# Antibody mutations at the helical face of a BolA family regulator

The site on this BolA family transcriptional regulator from Cellvibrionales posed a problem of mixed chemistry. Its helices and neighbouring loops set methionine, valine and leucine beside acidic and polar groups, so an antibody Fv had to cover nonpolar surface while accommodating charge.

Target sequence: MMIEDVVASALRTALPDAEITVSLEGSHCSVTVVCDSFSGMRPVARQQKVYAPLMELISSGQLHAVNIDARTP

Starting Fv: VH: QVQLVQSGAEVKKPGSSVKVSCKASGGSSSIIIISWVRQAPGQGLEWMGGIIIPYGTTNYAQKFQGRVTITADESTSTAYMELSSLRSEDTAVYYCARFDLIEDAFEFWGQGTLVTVSS VL: DIVMTQSPDSLAVSLGERATINCKSSQSLSYEQYGRNALAWYQQKPGQPPKLLIYWASKRASGVPDRFSGSGSGTDFTLTISSLQAEDVAVYYCQQNYQLPLTFGQGTKVEIK

Computed backbone of the complex, before any changes:
Amino acid sequence: MMIEDVVASALRTALPDAEITVSLEGSHCSVTVVCDSFSGMRPVARQQKVYAPLMELISSGQLHAVNIDARTP
Amino acid sequence: QVQLVQSGAEVKKPGSSVKVSCKASGGSSSIIIISWVRQAPGQGLEWMGGIIIPYGTTNYAQKFQGRVTITADESTSTAYMELSSLRSEDTAVYYCARFDLIEDAFEFWGQGTLVTVSS
Amino acid sequence: DIVMTQSPDSLAVSLGERATINCKSSQSLSYEQYGRNALAWYQQKPGQPPKLLIYWASKRASGVPDRFSGSGSGTDFTLTISSLQAEDVAVYYCQQNYQLPLTFGQGTKVEIK
Repeated sequence: MMIEDVVASALRTALPDAEITVSLEGSHCSVTVVCDSFSGMRPVARQQKVYAPLMELISSGQLHAVNIDARTP
Repeated sequence: QVQLVQSGAEVKKPGSSVKVSCKASGGSSSIIIISWVRQAPGQGLEWMGGIIIPYGTTNYAQKFQGRVTITADESTSTAYMELSSLRSEDTAVYYCARFDLIEDAFEFWGQGTLVTVSS
Repeated sequence: DIVMTQSPDSLAVSLGERATINCKSSQSLSYEQYGRNALAWYQQKPGQPPKLLIYWASKRASGVPDRFSGSGSGTDFTLTISSLQAEDVAVYYCQQNYQLPLTFGQGTKVEIK
């Protein structure tokens, strides 16, 4: 799916040191982001860092919803 | 209101390279997905590769890997396709097309650029 | 690579009659969780770029007349022109958007009988 490639591109650009996995699950796009810089961040802050590069896609309706699994290595 | 305008026709010798431009204008999205599709005379459509503006992410069909380079200038919303080591078999009309994520299809196409490779 | 095979390669249809074009993919184009098939149809008239007719296998693009309809799912798809008009003489292509590389059918030429 082209949307998966777009989401992955957006995340890799914003978080170049992260390991990123993107898949479609039902009406949601599921992303797993593994990043050293999440160490010491609260879960809400990690969510915001992953969500921010996807905001245009979501607000334009090109991406319906996102499940985020943001973790450290 | 989306419009794709390509550079003009070119005549090239075998072994040379060609670079075709595609300027995208209109639309409301800052994410512009451009592919290049060619059509040899009397033949069908063949996807060559594409780029995601502004991210610069490229994908190429394996047939063209190593000979095609797709780049973009985000400030002008222009994509470029360069095809090297040209042969007479590369004579074709080269189209750029914009992929729409809502339709999941190429809704907008450039006018095409004829590239003729002859000695 | 997903191979897209159209049939017939060409067909001749009398004005006002139905034209039917088939497209078969070498693997399923279905996103079952979305209820969608990643299949598009394009019309190309001589000297013009392709024009999108149908997306998601069955949805008409903006400005496409009601006589064009798409159907099918999985690996088998159909484009139907319910009442052929003179301006419908063109080559028609199916295309899968399921995975890279994106691939087209070989095309079907539609002519007036």

All structures and effects reported here were computed, and none was measured. Residues are numbered sequentially along each chain.

## 1. Heavy Ile52Leu and Thr57Asn

Relative to the starting design, heavy Ile52Leu and Thr57Asn made the predicted interaction far weaker. In CDR-H2, Ile52 had rested against target Asp5 and Val6, and Thr57 had hydrogen-bonded to target Ser9. The candidate had no reliable pose. Both mutations removed β-branching, which may have mattered for the loop's fit.

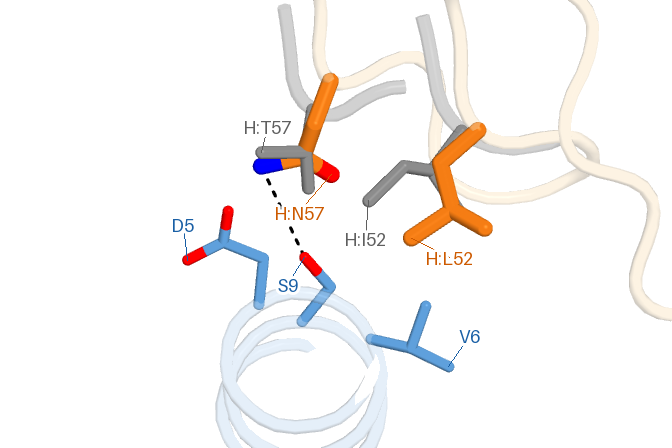
Heavy Ile52Leu and Thr57Asn near target Asp5, Val6 and Ser9, with old side chains gray, new ones orange and target residues blue. Dashes in these pictures mark polar contacts in a single prediction; some don't hold up in repeat predictions, and the text doesn't count them.

## 2. Heavy Leu101His and light Leu100Met

With heavy Leu101His and light Leu100Met introduced, predicted affinity fell sharply. Heavy Leu101 in CDR-H3 had contacted target Met2, Ile3, Val6 and Gln62, whereas light Leu100 only grazed target Asp5. No convincing complex emerged. Polar histidine plausibly suited that largely hydrophobic patch poorly, although it was not tested alone.

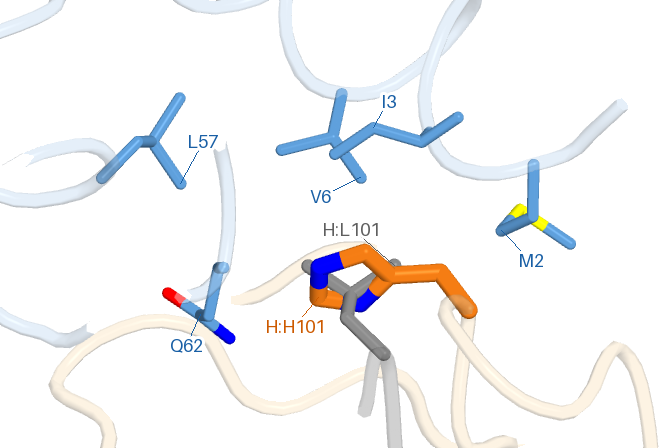
Heavy Leu101His with target Met2, Ile3, Val6, Leu57 and Gln62.

## 3. Heavy Ser30Arg and light Tyr31Ile

Within the binder, heavy Ser30Arg and light Tyr31Ile left predicted affinity about the same. Arginine kept the backbone hydrogen bond to target Glu56 and traded serine's side-chain bond for packing and a salt bridge. Isoleucine covered target Met1 as tyrosine had, but light Gln33 lost its hydrogen bond to the target Gly26 backbone. The pair was not retained.

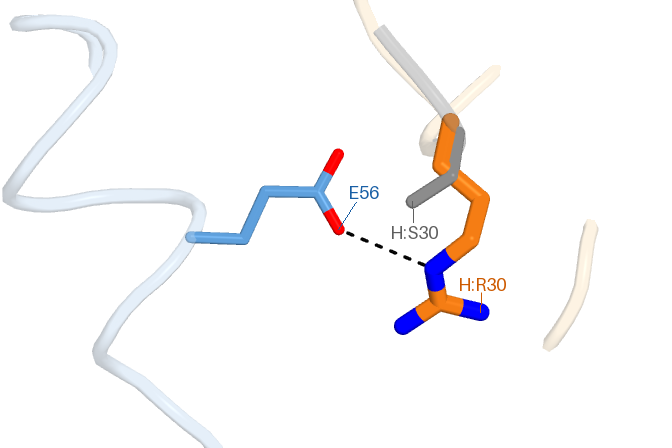
Heavy Ser30Arg beside target Glu56.

## 4. Heavy Thr57Glu and Leu101Val

Against the best design so far, heavy Thr57Glu and Leu101Val greatly weakened the modelled interaction. The candidate could not be placed with confidence. Glutamate put a charge where threonine had bonded to target Ser9, and the shorter valine may not have spanned target Met2, Ile3 and Val6.

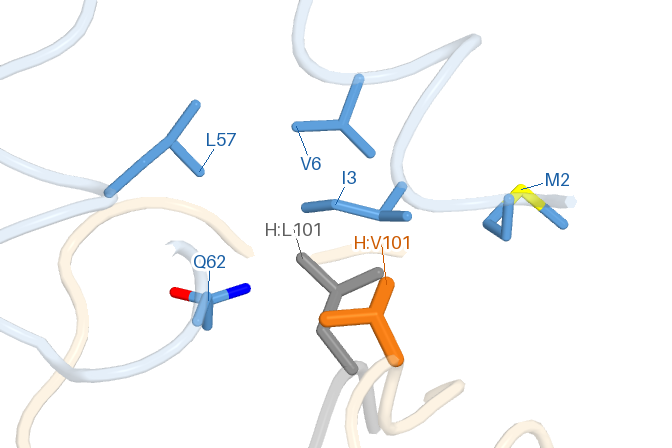
Heavy Leu101Val with target Met2, Ile3, Val6, Leu57 and Gln62.

## 5. Heavy Ile102Leu and light Tyr31Phe

With heavy Ile102Leu and light Tyr31Phe introduced, computed affinity held roughly steady. Leucine preserved the contact with target Gln62. Phenylalanine stayed on target Met1 and reached target Leu24, while the bond from light Gln33 to target Gly26 disappeared. These conservative mutations appeared tolerated but were not adopted.

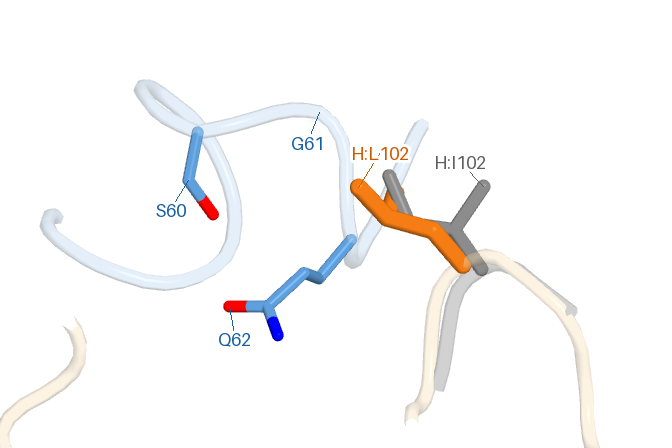
Heavy Ile102Leu near target Ser60, Gly61 and Gln62.

## 6. Heavy Ser29Ala and Phe99Glu

The heavy Ser29Ala and Phe99Glu mutations substantially decreased predicted affinity. Alanine lacked the hydroxyl that had bonded to target Glu56, and glutamate replaced a ring that had lain against hydrophobic target Met2. Either could have contributed, and no dependable pose remained to distinguish them.

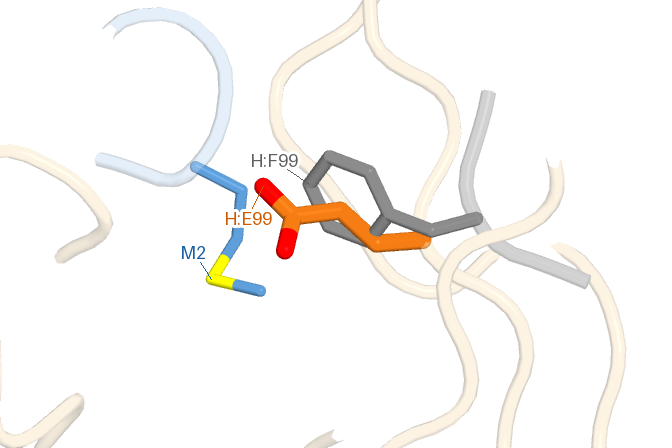
Heavy Phe99Glu beside target Met2.

## 7. Heavy Ile52Tyr and light Gln33Tyr

Compared with the best design so far, heavy Ile52Tyr and light Gln33Tyr made the predicted interaction much weaker. Ile52 had sat against target Asp5 and Val6, and Gln33 in CDR-L1 had bonded to the target Gly26 backbone. Either ring might have crowded its site, but the binding geometry was too uncertain to tell.

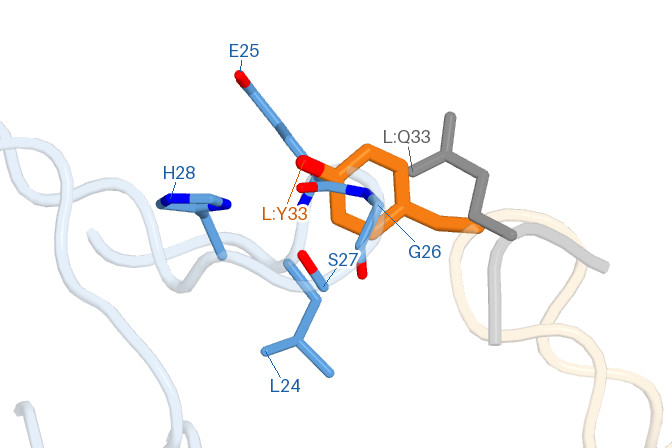
Light Gln33Tyr laid onto the earlier design's pose, with target Leu24 through His28.

## 8. Heavy Ile31Asp and Tyr55Val

With heavy Ile31Asp and Tyr55Val introduced, expected affinity dropped steeply. Ile31 had covered target Val6 and Leu57, an unfavorable setting for a carboxylate. Valine offered less surface than the ring that had spanned target Ser9, Ala10 and Thr13. Without a credible pose, both explanations remained inferences.

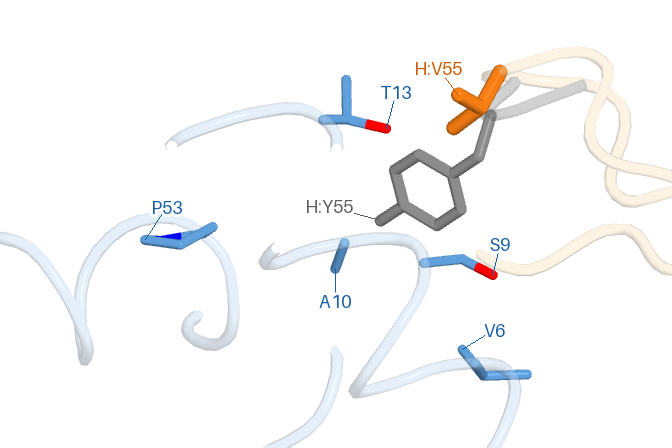
Heavy Tyr55Val laid onto the earlier design's pose, near target Val6, Ser9, Ala10 and Thr13.

## 9. Heavy Tyr55Ile and Thr57Ile

The heavy Tyr55Ile and Thr57Ile mutations greatly decreased computed affinity. They removed both the ring along the target's first helix and the hydroxyl bonded to target Ser9, and no reliable complex was obtained. Asparagine, glutamate and isoleucine at heavy position 57 had now all accompanied large losses, suggesting a preference for threonine, though each came with another mutation.

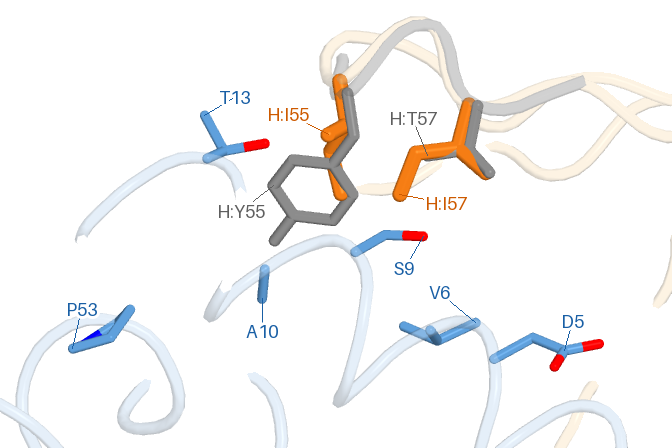
Heavy Tyr55Ile and Thr57Ile laid onto the earlier design's pose, near target Asp5, Ser9, Ala10 and Thr13.

## 10. Heavy Leu101Phe and Asp104Met

Relative to the best design so far, heavy Leu101Phe and Asp104Met made the modelled interaction far weaker. Asp104 had only brushed target Met1, so Leu101 seemed the likelier source, although the pose was unresolved. Together with the histidine and valine candidates, this suggested that the patch around target Ile3 and Val6 required leucine's shape as well as its hydrophobicity.

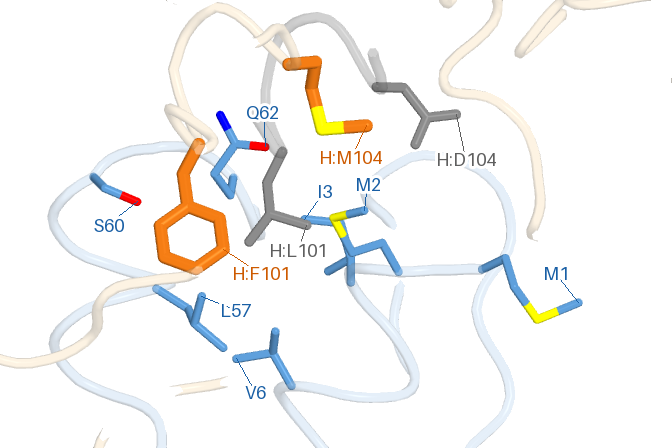
Heavy Leu101Phe and Asp104Met near target Met1, Met2, Ile3, Val6 and Gln62.

## 11. Heavy Ser30Tyr and Tyr55Ile

With heavy Ser30Tyr and Tyr55Ile introduced, predicted affinity fell. Tyr30 gave up serine's hydrogen bonds to target Glu56, instead packing against Glu56 and Leu57 and bonding through its backbone to target Gln62. Ile55 retained target Ser9 and Ala10 but missed Thr13. Other contacts shifted, with heavy Ile52 leaving target Asp5 and heavy Ile102 leaving target Gln62. Because this candidate kept a pose, the greater loss in candidate 9 probably involved Thr57Ile.

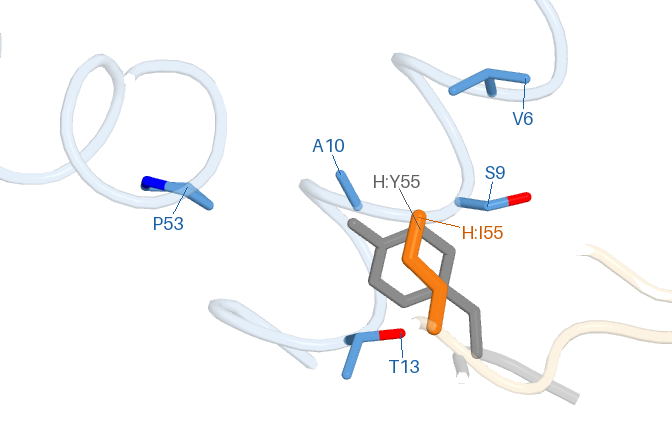
Heavy Tyr55Ile near target Val6, Ser9, Ala10 and Thr13.

## 12. Light Gln33Tyr and Leu100Tyr

The light Gln33Tyr and Leu100Tyr mutations increased predicted affinity. Tyr33 exchanged the contacts with target Gly26 for packing against target Leu24, Ser27 and His28. In CDR-L3, where leucine had hardly reached target Asp5, Tyr100 hydrogen-bonded to it and packed against both it and target Met2. A ring bearing a hydroxyl plausibly suited this mixed surface, but the two contributions were not separated. The result also implicated heavy Ile52Tyr in the loss in candidate 7. Both tyrosines were carried forward.

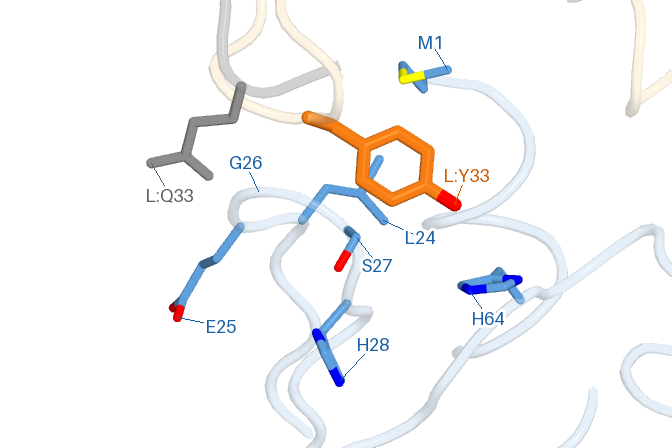
Light Gln33Tyr near target Leu24, Gly26, Ser27, His28 and His64.

## 13. Heavy Ile53Val and light Tyr100Glu

Relative to the new best design, heavy Ile53Val and light Tyr100Glu made the predicted interaction far weaker. Neither residue at heavy position 53 made steady target contact. Glu100 lost tyrosine's packing and hydrogen bond and placed a negative charge near target Asp5, which also lost a hydrogen bond from heavy Asn59. Repulsion may have contributed, though an indirect effect of Val53 was not excluded.

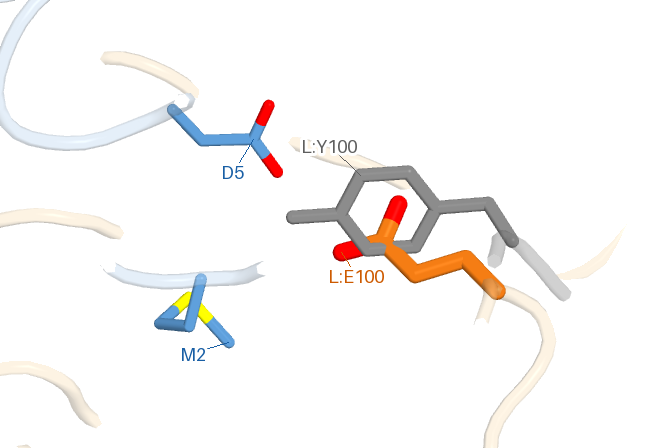
Light Tyr100Glu beside target Met2 and Asp5.

## 14. Heavy Asp104Ser and light Tyr31Lys

With heavy Asp104Ser and light Tyr31Lys introduced, computed affinity rose. Tyr31 had bonded to the target Met1 backbone and touched target Leu24, yet neither new side chain made a persistent contact. The contacts therefore did not explain the gain, although a more positive binder might have suited this acidic region. Both mutations joined the best design so far.

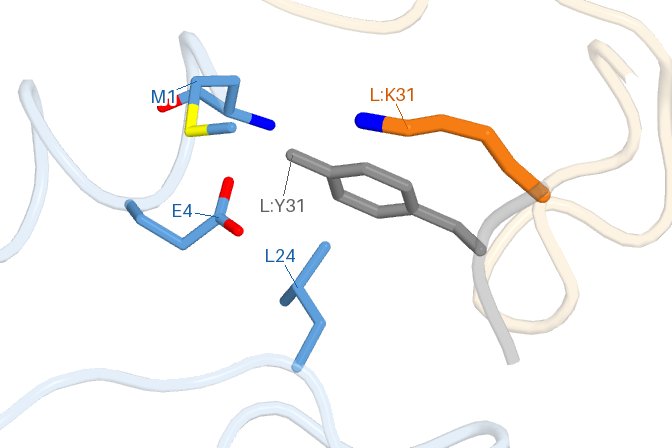
Light Tyr31Lys near target Met1, Glu4 and Leu24.

## 15. Heavy Ile31Val and light Lys59Thr

The heavy Ile31Val and light Lys59Thr mutations barely altered predicted affinity. Valine kept the contact with target Val6 but no longer reached target Leu57, and light position 59 had no steady contact before or after. A smaller hydrophobic side chain thus seemed acceptable at heavy position 31. Neither mutation was kept.

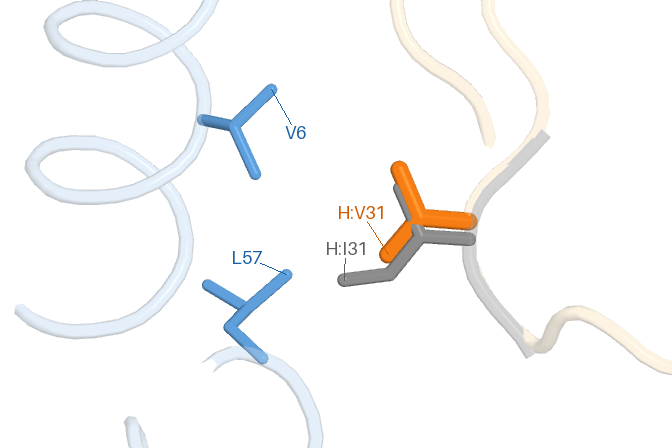
Heavy Ile31Val beside target Val6 and Leu57.

## 16. Heavy Asp100Asn and light Tyr100Glu

Against the best design so far, heavy Asp100Asn and light Tyr100Glu made the predicted interaction neither clearly stronger nor weaker. Heavy position 100 remained without steady contact. Light Glu100 again gave up tyrosine's contacts and lay near target Asp5, but now bonded to the target Met1 backbone. That bond, or the more positive surroundings, may have offset the repulsion, so glutamate's cost appeared to depend on context. The pair was not adopted.

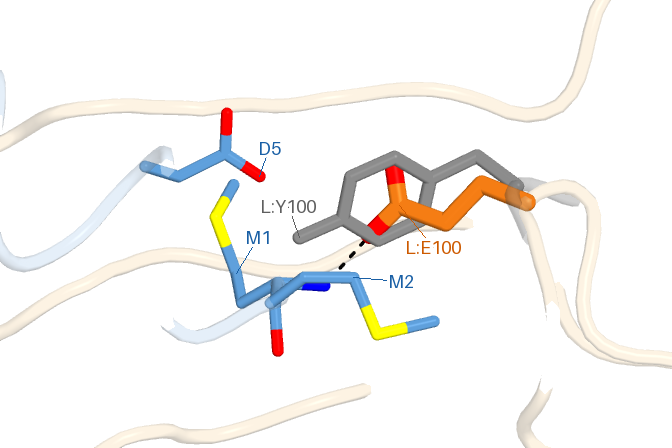
Light Tyr100Glu with target Met1, Met2 and Asp5.

## The resulting design and the target's preferences

Candidate 14 was the best overall, carrying heavy Asp104Ser and light Tyr31Lys, Gln33Tyr and Leu100Tyr. It was predicted to bind far better than the starting Fv, with a confidently modelled interface.

Final Fv: VH: QVQLVQSGAEVKKPGSSVKVSCKASGGSSSIIIISWVRQAPGQGLEWMGGIIIPYGTTNYAQKFQGRVTITADESTSTAYMELSSLRSEDTAVYYCARFDLIESAFEFWGQGTLVTVSS VL: DIVMTQSPDSLAVSLGERATINCKSSQSLSKEYYGRNALAWYQQKPGQPPKLLIYWASKRASGVPDRFSGSGSGTDFTLTISSLQAEDVAVYYCQQNYQYPLTFGQGTKVEIK

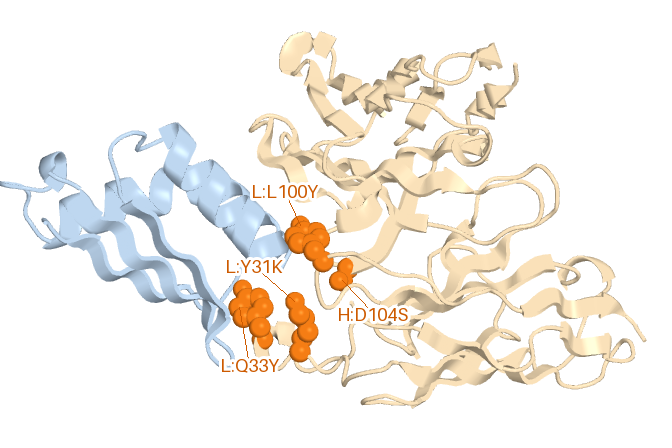
The whole final complex, with the target pale blue, the binder pale orange and side chains that differ from the start as orange spheres.

The predictions favored aliphatic side chains around target Val6, supplied by heavy Leu101, Ile52 and isoleucine or valine at heavy position 31. Beside these, they favored heavy Tyr55 along the helix, the heavy Thr57 hydroxyl at target Ser9, and serine or arginine at heavy position 30 to bond with target Glu56.

On the light chain they favored two tyrosines. Tyr100 covered target Met1 and Met2 and shared target Asp5 with heavy Asn59. In the final model, Tyr33 lay against target Leu24, Ser27, His28, Cys29 and His64, with hydrogen bonds to target Gly26 and His64. Light position 31 and heavy position 104 needed no direct contact.

Although every mutation was tested in a pair, the predictions argued against reshaping heavy Ile52, Thr57 or Leu101, shrinking heavy Tyr55, or placing carboxylates against hydrophobic target residues. An acid next to target Asp5 was at best neutral.